# Designing a nanobody against a YcgL domain-containing protein, residue by residue

The residue to notice first on this target is an aspartate near the end of a helix, with a glutamine just before it and a glycine just after. Its negative charge sits at the edge of a mixed surface: a second acidic residue on one side, and leucines, prolines and a tyrosine on the other. The target is the YcgL domain-containing protein CWE09_05510 from Gammaproteobacteria, and the binder is a nanobody. Every structure and every binding effect described here is computed; none has been measured.

Target sequence: MLCSIYKSLNKADTYLYLPHQELFSELPQTLQQLFTPHTLVTTLKVTPERRFARFQGAELINHIEQDGYFLQLPPTQQDLLTEFKARSQPSKSE

Starting nanobody: QVKLEESGGGLVQAGRSLRLSCAASEHNSDTASMGWFRQAPGKERESVAVISLRTGRLSYADSVKGRFTISRDNAKKTLYLQMNSLKPEDTAVYYCAARDYLTKYFGSWGQGTQVTVSS

Predicted complex (target, then binder):
């Protein structure tokens, strides 16, 4: 899947992933406002196995197929804790 | 913020059908997805069916595929869940939920409607 990656210059650490053929101007206005102004970081081929800093390519592809976009927001402290616990094989202490 | 109200729950014999409705009480053009979730006693809330309002794509839990159908009437802003061939395992509180474009989680929730399936 060929994806264009936009970085928001309005909100830090905020990225938008679109299919390469999708036009930014046709996005819902709330997404456009969050990414105004923006920069195009790159366009790349995404495979399910590709690893990104906070997700895998399979997750990205699934979101784009379901919703037509993928929005990466800065993680909250709770999001970071949840991700850490999920990767650490939590104890089944009952 | 969108307000959601479920209806159509009740007690039903296994093998029968129910249709749940979810009315949105306010307009919200920022809604990206809507869905049905359920929570059985002693279990975690689970996704049942989701519809993307942007793409029209549907997603179902494996346990309900072929038996449940999610749909939406855009004019009435009403979300439906048609539940056929009900099983006792489908007994749960069913929740309607909505997710906007700026979040990855469903942030708007109804109060829930009880569905009880007797054997």
């Amino acid at each position: 899947m060929l994806c264009s990656i936009y970085k928001s210059l309005n909100k830090a650490d905020t990225y938008l992933y679109l299919p390469h053929q999708e036009l930014f101007s046709e996005l819902p206005q709330t997404l456009q406002q969050l990414f105004t102004p923006h920069t195009l970081v790159t366009t790349l081929k995404v495979t399910p196995e590709r690893r990104f800093a906070r997700f895998q390519g399979a997750e990205l592809i699934n979101h784009i197929e379901q919703d037509g976009y993928f929005l990466q927001l800065p993680p909250t402290q709770q999001d970071l804790l949840t991700e850490f616990k999920a990767r650490s094989q939590p104890s089944k202490s009952e | 913020q969108v307000k959601l109200e479920e209806s159509g729950g009740g007690l039903v014999q296994a093998g029968r059908s129910l249709r749940l409705s979810c009315a949105a009480s306010e307009h919200n053009s920022d809604t990206a997805s809507m869905g049905w979730f359920r929570q059985a006693p002693g279990k975690e809330r689970e996704s049942v069916a989701v519809i993307s309002l942007r793409t029209g794509r549907l997603s179902y839990a494996d346990s309900v595929k072929g038996r449940f159908t999610i749909s939406r009437d855009n004019a009435k802003k009403t979300l439906y869940l048609q539940m056929n061939s009900l099983k006792p395992e489908d007994t749960a509180v069913y929740y309607c939920a909505a997710r906007d474009y700026l979040t990855k989680y469903f942030g708007s929730w109804g109060q829930g409607t009880q569905v009880t399936v007797s054997s």

Numbering is sequential along each chain, so it differs from the usual antibody schemes. The aspartate is the target's Asp67, its neighbors are Gln66 and Gly68, and the second acid is Glu22. In the starting model, the nanobody's CDR2 lies over Gln66 and Asp67, while CDR3 reaches Asp67, Pro28, Leu31 and Tyr69.

## CDR2 over Gln66, CDR3 over Tyr69

The first round puts asparagine in place of Ser52 in CDR2. It is predicted to be severely damaging, so the template stays as it is. Ser52 hydrogen-bonds to the backbone of the target's Gln66; with asparagine, the model settles on no trustworthy placement. Asparagine is also polar, so the contacts alone don't explain the size of the drop.

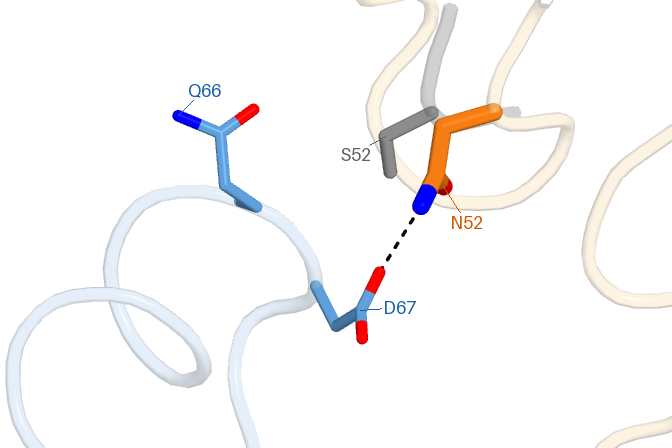
Close-up of asparagine in place of Ser52, old side chain gray and new one orange, with the target's Gln66 and Asp67 in blue. Only one of the repeated predictions is pictured each time, with dashes for its possible hydrogen bonds; the description keeps to bonds found in a majority of the models.

The second round combines three mutations: leucine in place of Ser33, phenylalanine in place of Tyr101 and phenylalanine in place of Leu102. Predicted affinity decreases sharply, and the template is kept. Ser33 starts with a hydrogen bond to the target's Asp67, which leucine's nonpolar side chain cannot make. Tyr101 packs against Pro28, Leu31 and Tyr69, and Leu102 makes only light contact nearby. No reliable pose emerges, and the three effects can't be separated.

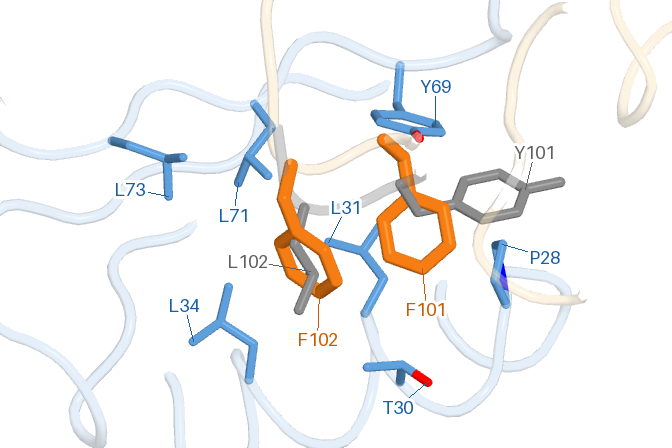
Close-up of phenylalanine in place of Tyr101 and of Leu102, with target residues including Pro28, Leu31, Tyr69 and Leu71.

Next comes phenylalanine in place of Arg57 in CDR2. This variant outperforms the template in silico and becomes the new one. Both side chains pack on the target's Gln66, and the nanobody's Arg54 even loses a hydrogen bond to the backbone of Asp67. A tentative reading is that a flat aromatic ring covers Gln66 better than a flexible charged chain.

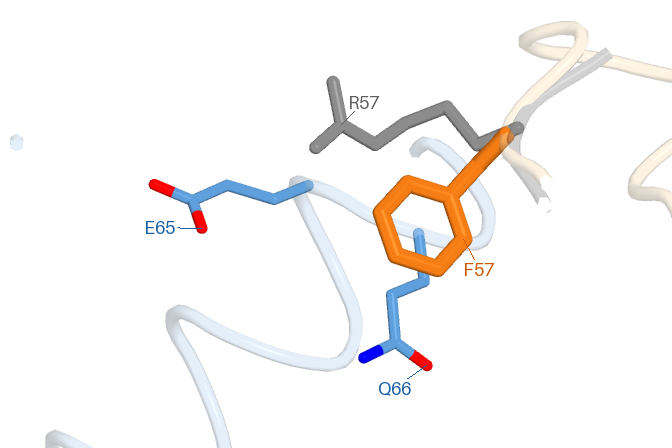
Close-up of phenylalanine in place of Arg57, with the target's Glu65 and Gln66.

## Around the rim: Glu22, His63 and Leu71

Another round brings in alanine for Ser33, lysine for Phe57 and tyrosine for Lys104. Together they are expected to reduce affinity, and the template does not change. Tyr104 gains packing on the target's His63 and a hydrogen bond to the backbone of Leu71, where Lys104 has no steady contact. Lys57 still packs on Gln66, but Ala33 loses the light touch on Asp67. The binding pose also shifts, so the loss can't be pinned on one mutation.

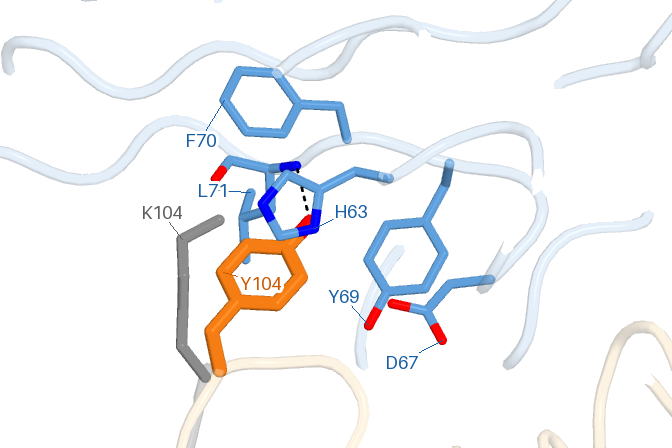
Close-up of tyrosine in place of Lys104, with target residues including His63, Tyr69, Phe70 and Leu71.

The following round has valine in place of Ala32, methionine in place of Arg54 and lysine in place of Tyr101. The set is predicted to be highly damaging, leaving the template untouched. Arg54 holds a salt bridge with the target's Glu22, which uncharged methionine cannot form. Tyr101 packs among Pro28, Leu31 and Tyr69, where lysine offers no aromatic ring. Either change could plausibly hurt, but the new pose is unreliable and the shares are unknown.

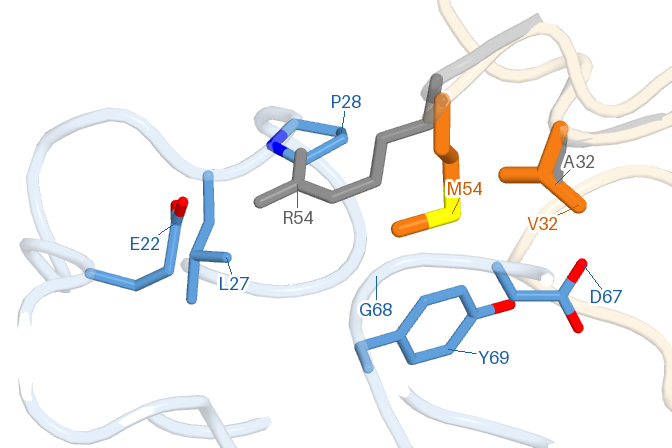
Methionine in place of Arg54 and valine in place of Ala32, laid onto the earlier design's pose, with target residues including Glu22, Pro28, Asp67 and Tyr69.

Asparagine in place of Ser52 then returns, joined by asparagine in place of Thr55 and leucine in place of Thr103. The trio greatly underperforms the template in silico and is set aside. Thr55 hydrogen-bonds to the backbone of the target's Gln66 and packs on Gln66 and Asp67; Thr103 has no steady contact to lose. Since Asn52 is already predicted to be severely damaging alone, this round says little about the other two positions.

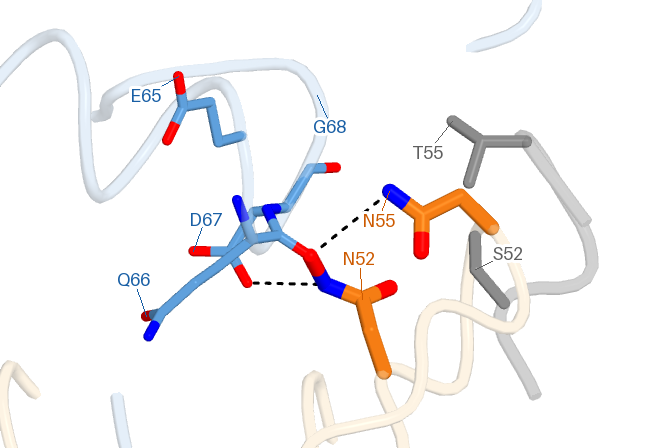
Close-up of asparagine in place of Thr55 and of Ser52, with the target's Glu65, Gln66, Asp67 and Gly68.

Three more mutations arrive together: serine for Thr55, serine for Arg99 and phenylalanine for Tyr101. Predicted affinity falls steeply, and the template stands. Arg99 forms a salt bridge with the target's Asp67 and a hydrogen bond to Tyr69. Serine has no charge to pair with Asp67, a likely contributor, though the combination hides how much each change matters.

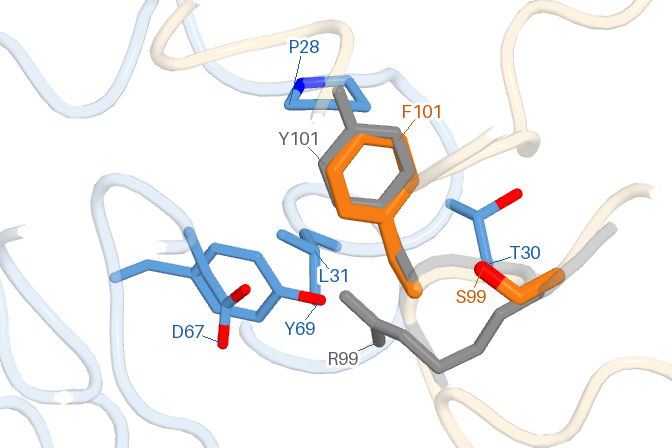
Close-up of phenylalanine in place of Tyr101 and serine in place of Arg99, with target residues including Pro28, Leu31, Asp67 and Tyr69.

In the next round, tyrosine replaces Arg54, histidine replaces Phe57 and phenylalanine replaces Tyr101. The combination is expected to hurt, though less drastically than the previous one, and the template remains. Phe101 keeps the contacts of Tyr101, including the backbone hydrogen bond to the target's Tyr69, and His57 still packs on Gln66. Tyr54 trades the salt bridge with Glu22 for a hydrogen bond, while Ser52 loses its bond to the Gln66 backbone. The lost charge pairing may matter, but this round doesn't isolate it.

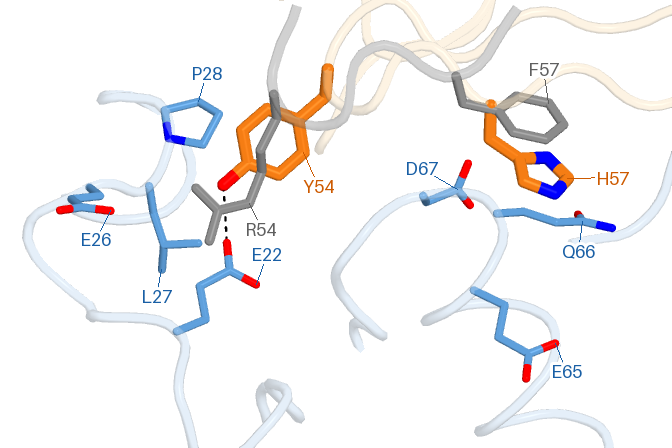
Close-up of tyrosine in place of Arg54 and histidine in place of Phe57, with target residues including Glu22, Pro28, Gln66 and Asp67.

## The center of CDR2 and the tip of CDR3

Phenylalanine in place of Ser52 is the next single mutation. It is predicted to be advantageous and is carried forward as the new template. The serine's hydrogen bond to the backbone of the target's Gln66 disappears, and Phe52 packs on Gln66 and Asp67 instead. The broader aromatic surface probably repays the lost bond.

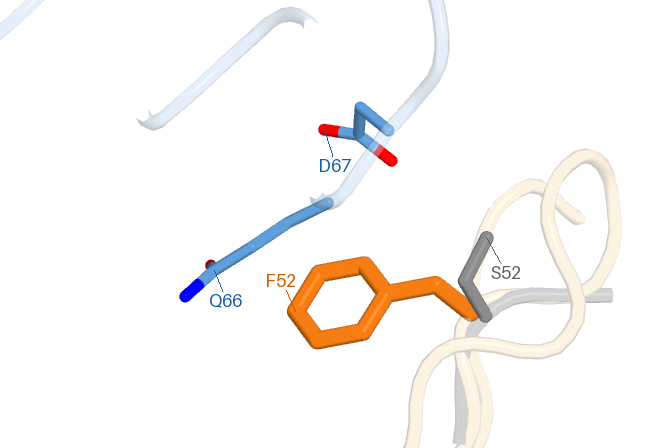
Close-up of phenylalanine in place of Ser52, with the target's Gln66 and Asp67.

Tryptophan in place of Tyr101 follows, also alone. It is predicted to be tolerated, with affinity essentially unchanged, so the template keeps its tyrosine. Trp101 still packs on the target's Pro28 and Tyr69 and keeps the backbone hydrogen bond to Tyr69, but no longer packs on Leu31. One large aromatic side chain seems to stand in for another, even as the pose shifts.

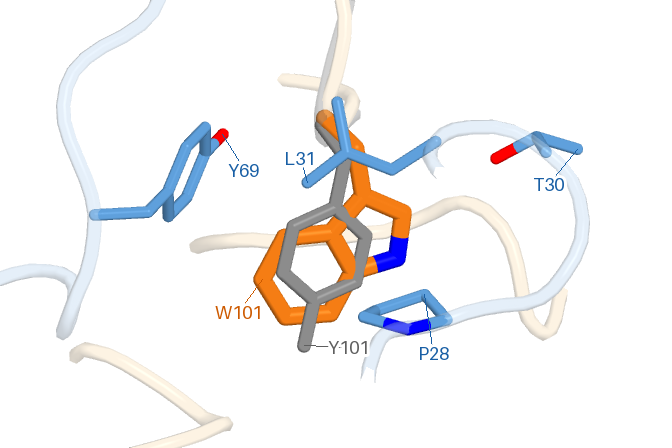
Close-up of tryptophan in place of Tyr101, with the target's Pro28, Thr30, Leu31 and Tyr69.

## CDR1 at Thr30, CDR3 at Asp67 and Phe70

In CDR1, threonine in place of Asp30 is expected to reduce affinity, and the template holds. The nanobody's Asp30 packs on the target's Thr30; the replacement makes no steady contact there. Arg54 gains a hydrogen bond to the backbone of the target's Asp67, which evidently does not compensate in the prediction. The lost packing is a possible cause.

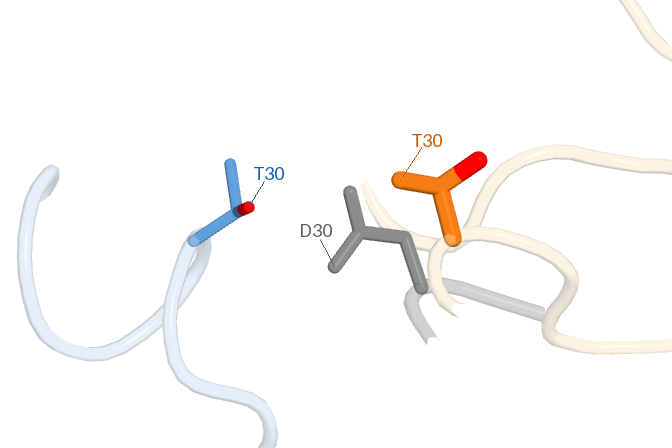
Close-up of threonine in place of the nanobody's Asp30, with the target's Thr30.

Leucine in place of Arg99 is tested by itself. Predicted affinity drops dramatically, and the template is retained. Arg99 pairs its positive charge with the target's Asp67, and leucine, being uncharged, cannot. No dependable pose remains, which suggests that this charge pairing helps hold the modelled complex together.

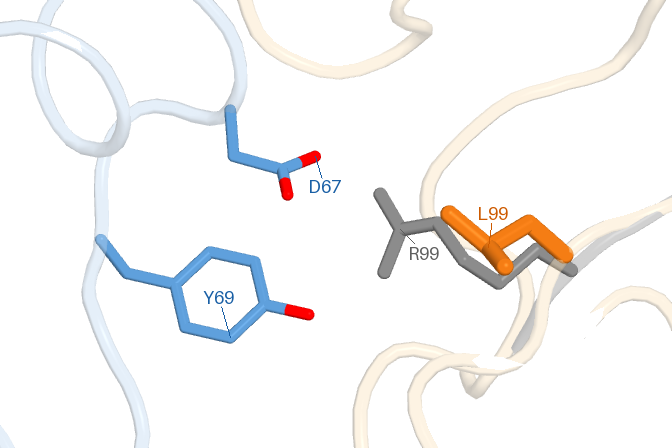
Leucine in place of Arg99, laid onto the earlier design's pose, with the target's Asp67 and Tyr69.

The next round joins phenylalanine for Leu53, tryptophan for Tyr101 and histidine for Lys104. Together they are expected to enhance affinity, and all three enter the template. His104 packs on the target's Phe70 and hydrogen-bonds to the backbone of Leu71, where Lys104 has no steady contact. Phe53 gains none, and Trp101 is neutral when tried alone. His104 is therefore a plausible source of the gain, but it is never isolated. Asp30 loses its packing on the target's Thr30, so that contact is not indispensable.

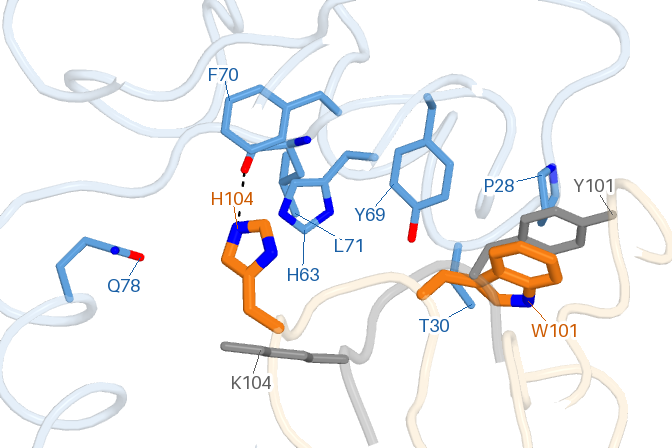
Close-up of tryptophan in place of Tyr101 and histidine in place of Lys104, with target residues including Pro28, Tyr69, Phe70 and Leu71.

## CDR2 again, and the far edge at Pro90

Lysine in place of Ala32, histidine in place of Thr55 and lysine in place of Trp101 form another set. It is predicted to be profoundly damaging, and the template is unaltered. Thr55 bonds to and packs on the target's Gln66, and Trp101 packs on Pro28 and Tyr69. Lysine gives up that aromatic surface, a likely part of the problem, but the mutations can't be ranked against one another.

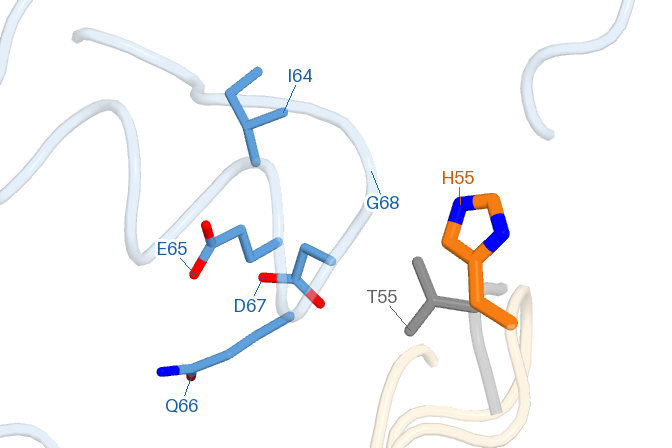
Histidine in place of Thr55, laid onto the earlier design's pose, with target residues including Gln66, Asp67 and Gly68.

Asparagine in place of Phe106, near the end of CDR3, greatly underperforms in silico, and the template stays. Phe106 packs on the target's Pro90. Asparagine is smaller and polar, so it probably covers that proline poorly, and the model finds no credible pose.

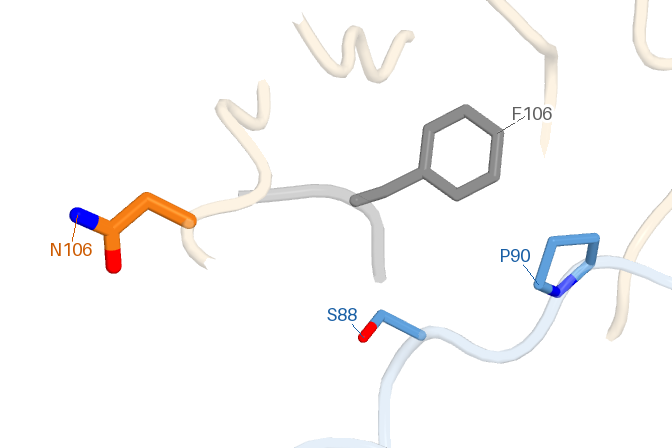
Asparagine in place of Phe106, laid onto the earlier design's pose, with the target's Ser88 and Pro90.

Finally, tyrosine in place of Arg54 appears on its own. It is expected to hurt, and the template is unchanged. Tyr54 packs on the target's Leu27, Pro28 and Gly68 and hydrogen-bonds to Glu22, yet the salt bridge is gone. Extra packing seems not to make up for the missing positive charge, although the pose shifts too.

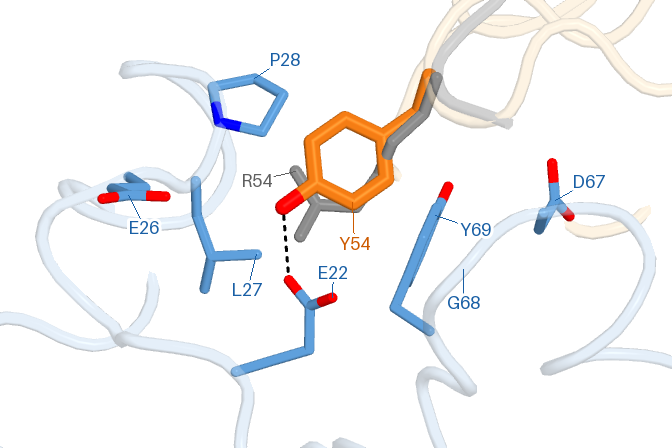
Close-up of tyrosine in place of Arg54, with target residues including Glu22, Leu27, Pro28 and Gly68.

## The resulting interface

The best design is the template from the round that added Phe53, Trp101 and His104, which also carries Phe52 and Phe57. Its predicted affinity is far better than the starting nanobody's, with moderate confidence in the modelled interface.

Final nanobody: QVKLEESGGGLVQAGRSLRLSCAASEHNSDTASMGWFRQAPGKERESVAVIFFRTGFLSYADSVKGRFTISRDNAKKTLYLQMNSLKPEDTAVYYCAARDWLTHYFGSWGQGTQVTVSS

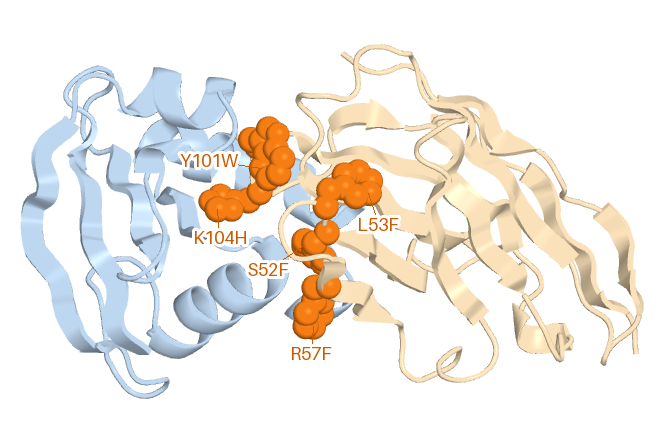
The whole final complex, target pale blue and nanobody pale orange, with the side chains that differ from the start as orange spheres.

## What this target wants from a binder

The predictions favor positive charge facing the target's two acids. Arg99 opposite Asp67 has the clearest support, since leucine alone is severely damaging. Arg54 opposite Glu22 comes next, with tyrosine a poorer substitute even alone.

Over Gln66 and Asp67, they favor aromatic side chains at positions 52 and 57. Phenylalanine helps at each when tested singly, while asparagine at 52 is best avoided. Lysine and histidine at 57 appear only in losing combinations, so their own effects remain open. Thr55 looks worth keeping, but its replacements were never tested alone.

Against Pro28 and Tyr69, position 101 suits a large aromatic: tyrosine and tryptophan are predicted to be about equal. Lysine there appears only in severely damaging sets. Phe106 should stay aromatic, or at least not become asparagine, to cover Pro90. Histidine at 104 is promising beside Phe70 and Leu71, with its credit shared. Tyrosine there also gains contacts but sits in a losing set, a reminder that new contacts alone do not guarantee better predicted binding.